The target is a pentapeptide repeat-containing protein from Clostridioides mangenotii.

Target sequence: MEKVRVKFSSCIFKGVDFENCDFRKVDMTDVVFENCNLSNLNFSESGIYRIEFINCKLTGIIFHDSVLKSVKFKDSLCRYSNFAFSKFRDVLFDGCDCQSAIFQEVKNESMAVENSNLTSSVFSGTNLKNVDFTSSNIEGMDVLLKDVEGAIFTPLQALEISRLLRIIIR

Starting minibinder sequence: DKKFKDMTPEEQLELMKAFANLLAQDDEEIASKMQESIEEEMKKKGKPFTKEEMLKLLEKLAKKYGVDPELAEEGLKIIRQLLKNN

Folding the sequences together gives this model.
Amino acid sequence: MEKVRVKFSSCIFKGVDFENCDFRKVDMTDVVFENCNLSNLNFSESGIYRIEFINCKLTGIIFHDSVLKSVKFKDSLCRYSNFAFSKFRDVLFDGCDCQSAIFQEVKNESMAVENSNLTSSVFSGTNLKNVDFTSSNIEGMDVLLKDVEGAIFTPLQALEISRLLRIIIR
Amino acid sequence: DKKFKDMTPEEQLELMKAFANLLAQDDEEIASKMQESIEEEMKKKGKPFTKEEMLKLLEKLAKKYGVDPELAEEGLKIIRQLLKNN
């Protein structure tokens, strides 16, 4: 059974619980979520345009195979979130906890991370050119060597990334 | 986490307007008509709607203003999930 694609726009949700809801193929434009619980919300195969998530619980949220354009995650809990195989254009994570979040095989035209926890996150197969990680925690971040060409790191972060070269440092 | 029963009338109105936008599917004229009708009904009742009253009103207005039945049903499924959670 094919789920009918629906869309809505121009609204603000404050303090709403979306946990475990099925929003597959729900396109959104000009929507703000403030202080909402979107844990395990299923946004797979959706188009998300000009959306802000502010102080939201996004644990386990699913954006698999979605398009995110002009999307801001601010001061939000994004642990174990799944962005695999999505497309990013102008996506920002600011002050977010993205521990163990999955960004595998994202078609990344542009994204930014600021003051965020990316520990143990997965970026394998995602182009990180021009992404500045210097204000964020990347401990245990899973990447391929080709993924980090042109990414920006502090010296200590670069040391962490250098293990991909399998060199000996004394 | 704010429950539906703990919402002020103003918070209920804003939630109902968001639901109207979902049902209107980006049709600004339908959305405006539904929102105006919601404001009238909530003012007329003078007290908070129950979840069932909200669903019945939303379904009635979607039919009144000509929302495609298939799209309305999908939108109402989403709204039912949200009301169940809240």

All structures and binding effects described here are predicted by computation, not measured in a laboratory.

## Trial 1: E70I

Glu70, in the binder's fourth helix, rests against the target's Val4. With E70I, predicted binding is essentially unchanged, and the starting design remains the baseline. Ile70 only grazes Val4, which may be why a more hydrophobic side chain gains nothing.

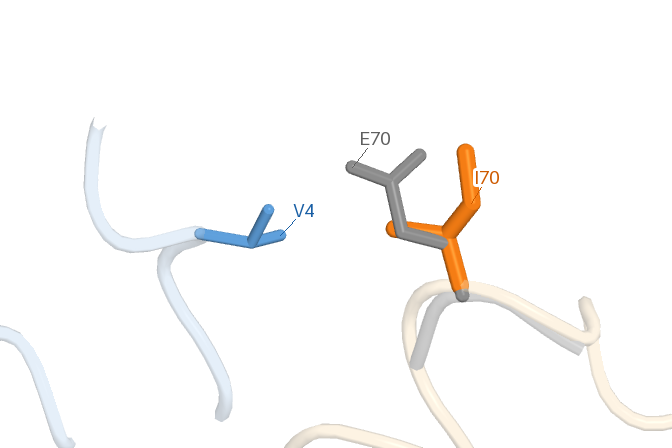
E70I near the target's Val4, with the old side chain in gray, the new one in orange and the target in blue. These views use one predicted model apiece and draw its polar contacts as dashes; the text goes by what most predictions agree on, which may be fewer bonds.

## Trial 2: E74L

One turn along the helix, the binder's Glu74 forms a salt bridge with the target's Lys3 and lies against Val6. E74L is predicted to weaken binding sharply and is dropped. The variant has no reliable bound position. Leucine cannot pair with lysine, so the lost charge is a plausible cause.

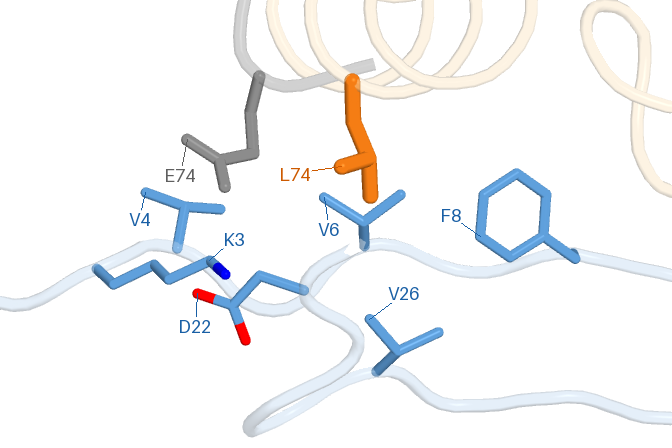
E74L with the target's Lys3, Val4, Val6 and Phe8.

## Trial 3: I78A

The binder's Ile78, also in the fourth helix, packs against the target's Phe23. The I78A variant is a far poorer predicted binder, and the baseline stands. No dependable pose emerges, probably because alanine is too short to provide the hydrophobic contact that isoleucine makes.

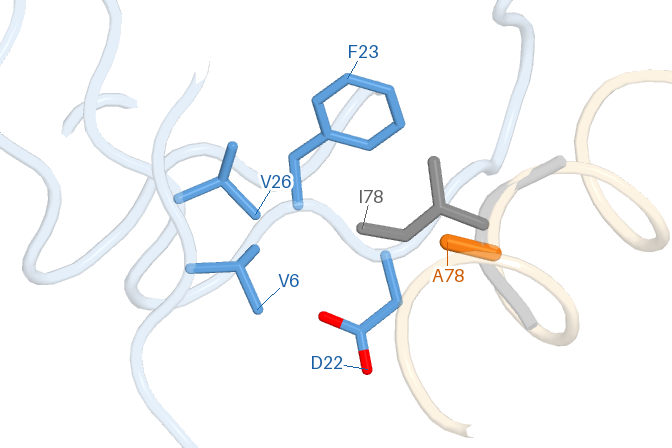
I78A overlaid on the baseline pose, near the target's Val6 and Phe23.

## Trial 4: E70D and N86Y

E70D shortens the side chain touching the target's Val4. N86Y replaces the binder's C-terminal asparagine, which lies against the target's Asp17 and hydrogen-bonds to its backbone. The modelled interface deteriorates, and neither mutation is kept.

Tyr86 preserves the Asp17 contacts, while Asp70 makes no consistent contact. The binder's Leu82 gains the target's Cys21, but in the first helix Ala18 leaves the target's Cys11 and Asn21 loses its hydrogen bonds to Ser9 and Ser10. That loosening may explain the result, though it cannot be assigned to either mutation.

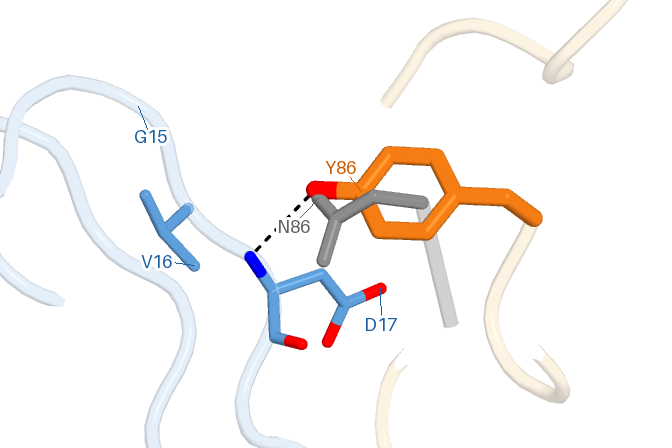
N86Y beside the target's Gly15, Val16 and Asp17.

## Trial 5: N21I and E70V

N21I replaces the first-helix asparagine that hydrogen-bonds to the backbone of the target's Ser9 and Ser10, and E70V changes the residue against Val4. Together they are predicted to diminish binding, so both are set aside.

Val70 still touches Val4. Ile21 lies against the target's Phe8 and Ser9, but its side chain cannot hydrogen-bond, and the binder's Ala18 loses contact with Cys11. The missing bonds are a reasonable suspect, although neither mutation is tested alone.

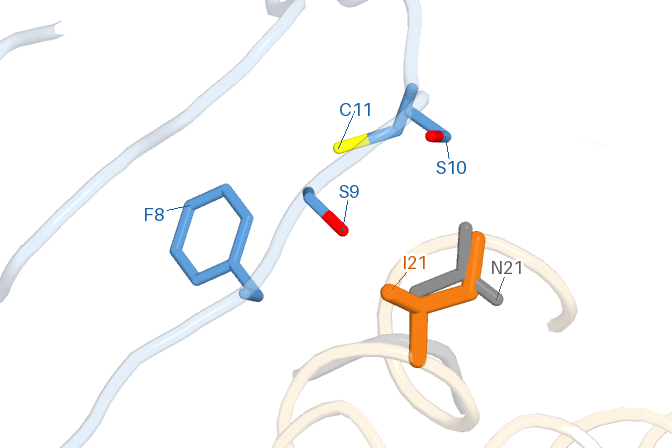
N21I with the target's Phe8, Ser9, Ser10 and Cys11.

## Trial 6: L22F

Leu22, in the binder's first helix, sits against Phe8 on a target strand. L22F gives a poorer predicted binder and is not adopted. The ring reaches the target's Val6 and Lys7 as well as Phe8, but the binder's Ala18 loses Cys11 and Phe13, and Asn21 loses its bond to Ser10. The extra bulk seems to displace the neighbouring part of the helix.

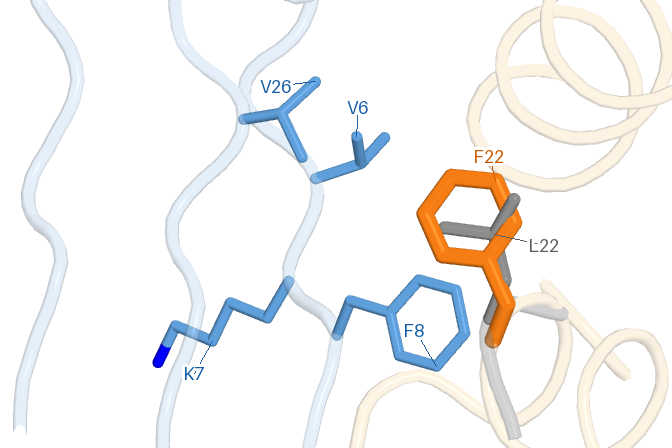
L22F with the target's Val6, Lys7 and Phe8.

## Trial 7: N21D and L82Y

N21D makes the binder's hydrogen-bonding partner for Ser9 and Ser10 acidic. L82Y replaces a fourth-helix leucine that packs against the target's Phe18 and Phe23. Predicted binding weakens greatly, leaving the baseline as it is.

The complex cannot be modelled with confidence. Aspartate lacks asparagine's side-chain hydrogen-bond donor, and tyrosine brings bulk and a hydroxyl to a hydrophobic patch. Either or both could be responsible.

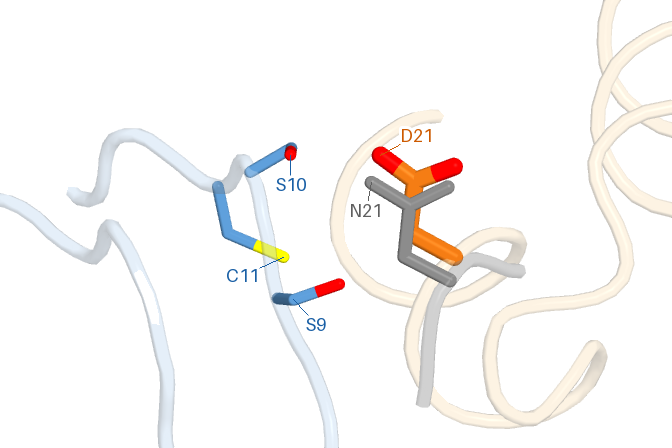
N21D with the target's Ser9, Ser10 and Cys11.

## Trial 8: D1P

Asp1, at the binder's N-terminus, only brushes the target's Asn37. D1P is predicted to strengthen binding and enters the baseline.

Pro1 settles against the target's Val16, Asp17 and Asn37, and the binder's Lys2 gains a backbone-to-backbone hydrogen bond with Gly15. Proline's compact ring probably suits this loop surface, and removing an acidic side chain near Asp17 may also relieve repulsion.

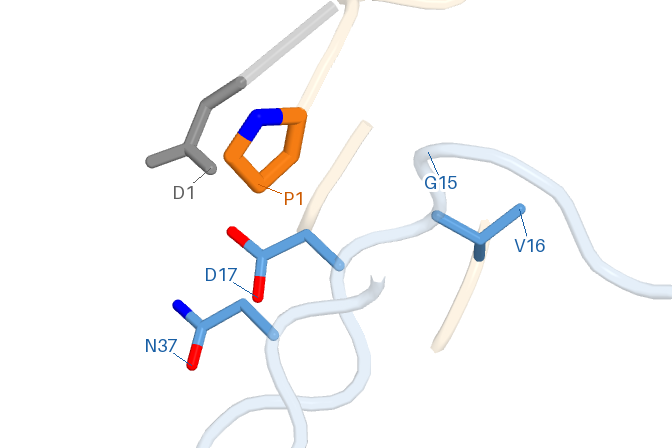
D1P with the target's Gly15, Val16, Asp17 and Asn37.

## Trial 9: N21E

N21E alone replaces the binder's Asn21, hydrogen-bonded to the target backbone at Ser9 and Ser10. The modelled interface deteriorates, so asparagine stays.

Glu21 touches the target's Cys11 but makes neither bond, and the binder's Leu82 loses Phe23. Like isoleucine and aspartate, glutamate has no side-chain donor, which suggests that this stretch of backbone needs one.

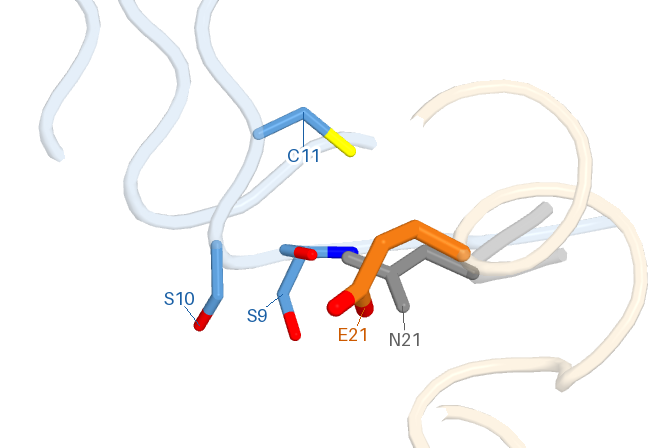
N21E with the target's Ser9, Ser10 and Cys11.

## Trial 10: L22I

L22I swaps the binder's leucine against the target's Phe8 for its isomer. This variant is a better predicted binder and becomes the baseline, carrying D1P with it.

Ile22 keeps the Phe8 contact. The binder's Asn21 now also touches the target's Cys11, and Ile78 takes over from Glu74 against Val6. The different branching may let both helices seat more snugly, without the bulk of phenylalanine.

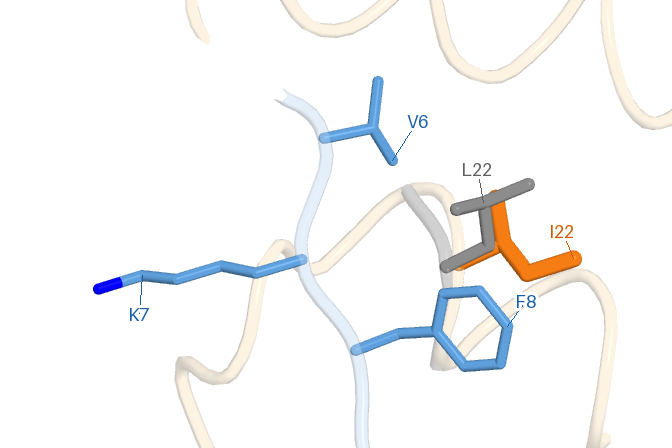
L22I with the target's Val6, Lys7 and Phe8.

## Trial 11: I22T

The binder's Ile22 lies against the target's Phe8. I22T is predicted to diminish binding severely, and isoleucine is retained.

Thr22 still touches Phe8, the binder's Ile78 reaches it too, and Asp26 gains a salt bridge with the target's Lys7. However, the binder's Ala18 loses Phe13, and Asn21 loses Ser10 and Cys11. Threonine branches like isoleucine but is smaller and polar, so the site appears to need hydrophobic volume as well as shape.

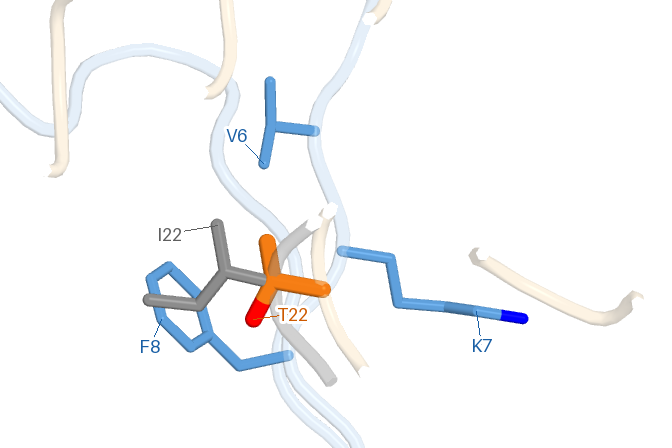
I22T with the target's Val6, Lys7 and Phe8.

## Trial 12: Q81H and L82F

In the binder's fourth helix, Gln81 touches the target's Cys21 and Asp22 and hydrogen-bonds to the Asp22 backbone, while Leu82 meets Phe18 and Phe23. With Q81H and L82F, the modelled interface deteriorates greatly, and both are discarded.

His81 bonds to the target's Glu19 backbone instead and lies against Asn20 and Cys21. Phe82 keeps Phe18 but trades Phe23 for Val16. The binder's Phe19 gains the target's Phe13, and Glu74 regains Val6 as Gln25 and Ile78 lose it. The rings may shift the helix, but their separate effects are unknown.

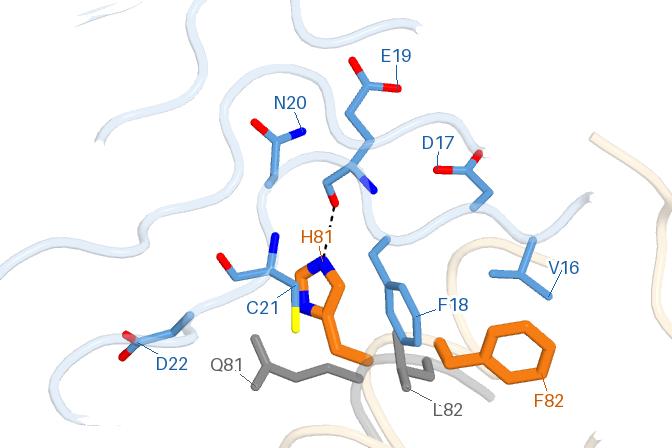
Q81H and L82F along the target loop from Val16 to Asp22.

## Trial 13: I78H

The binder's Ile78 now touches both Val6 and Phe23 of the target. I78H makes a much poorer predicted binder and is not carried forward. No convincing pose is found; a polar ring probably suits these hydrophobic neighbours badly.

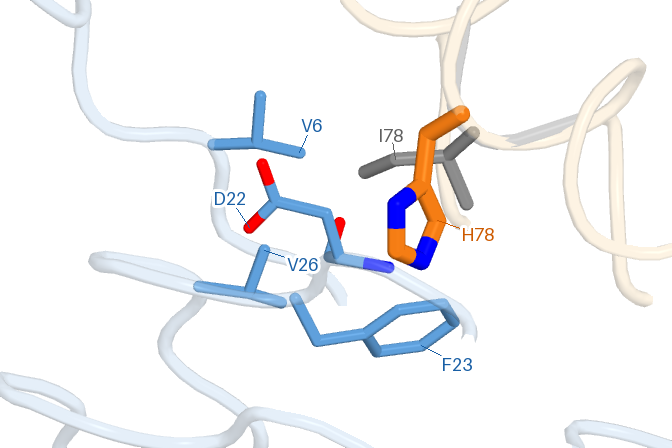
I78H overlaid on the baseline pose, near the target's Val6 and Phe23.

## Trial 14: F4Y and M54G

F4Y lies in the binder's N-terminal loop and M54G in its third helix, and neither original residue contacts the target consistently. The pair is predicted to boost binding, and both join the baseline.

Tyr4 and Gly54 make no lasting target contact either, while the binder's Gln25 loses the target's Val6 and Leu82 loses Phe23. The contacts do not explain the gain, and neither mutation can be credited alone.

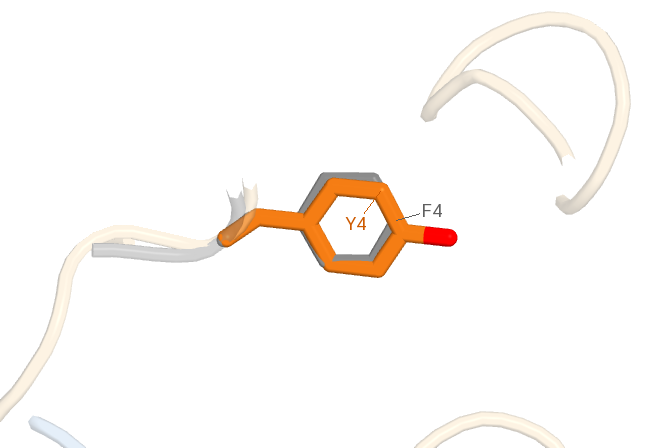
F4Y, with no target residue near enough to be drawn.

## Trial 15: D26Y

Asp26, in the loop after the binder's first helix, hydrogen-bonds to the target's Ser9, lies against Lys7 and pairs with it backbone to backbone. D26Y is predicted to weaken binding, so aspartate remains.

Tyr26 spreads over the target's Lys7, Phe8, Ser9 and Thr29, hydrogen-bonding to Thr29, and the binder's Gln25 regains Val6. Both original hydrogen bonds disappear, as does the salt bridge from the binder's Glu74 to Lys3. The broader contact apparently does not make up for them.

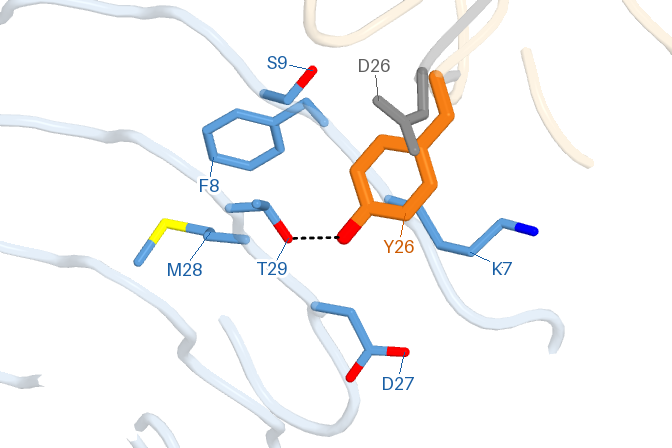
D26Y with the target's Lys7, Phe8, Ser9 and Thr29.

## Trial 16: I78H

I78H is now tried on the baseline containing F4Y and M54G, where the binder's Ile78 still touches the target's Val6 and Phe23. Predicted binding again weakens sharply, and isoleucine stays.

This time His78 is placed against both residues, but the binder's Asp26 loses its packing and backbone bond with Lys7. Together with the alanine result, this suggests that the site needs a sizeable nonpolar side chain, and that simply reaching the same partners is not enough.

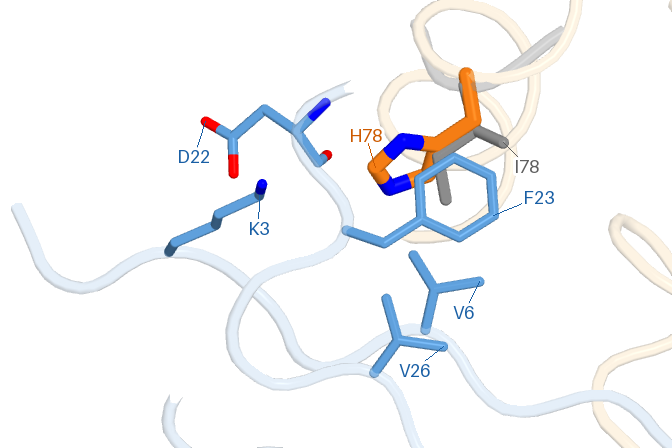
I78H with the target's Lys3, Val6, Asp22 and Phe23.

## The final design

The best design comes from trial 14 and carries D1P, F4Y, L22I and M54G. It is a far better predicted binder than the starting design, and its interface is modelled with confidence.

Final sequence: PKKYKDMTPEEQLELMKAFANILAQDDEEIASKMQESIEEEMKKKGKPFTKEEGLKLLEKLAKKYGVDPELAEEGLKIIRQLLKNN

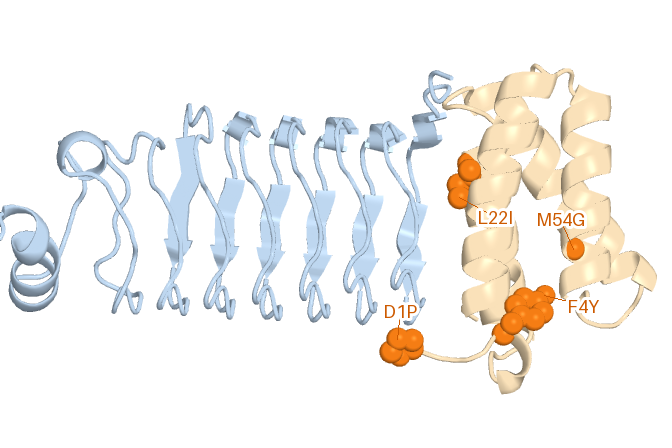
The final complex, with the target in pale blue, the binder in pale orange and side chains that differ from the start as orange spheres.

## What this target wants

The predictions favor medium-sized aliphatic binder residues at the centre of the interface: Ile22 against the target's Phe8, and Ile78 against Val6 and Phe23. Leu82 on the target's Phe18 fits this pattern, although it is only replaced in paired mutations.

Around that core, they favor an amide at binder position 21 for the Ser9 and Ser10 backbone, aspartate at 26 for Lys7 and Ser9, glutamate at 74 for Lys3, and proline at 1 against the Gly15 to Asp17 loop. The binder's Ala18, Gln25, Leu71, Gln81, Asn85 and Asn86 also contact the target but are never changed alone. Position 70 tolerates isoleucine without benefit, and Tyr4 and Gly54 are supported only as a pair.

The predictions argue against small or polar replacements at binder positions 22 and 78, aromatic rings at 22 and 26, acids at 21, and leucine in place of the charge at 74. Added contacts deserve caution when they cost existing hydrogen bonds or pull the binder's Ala18 away from the target's Cys11 and Phe13.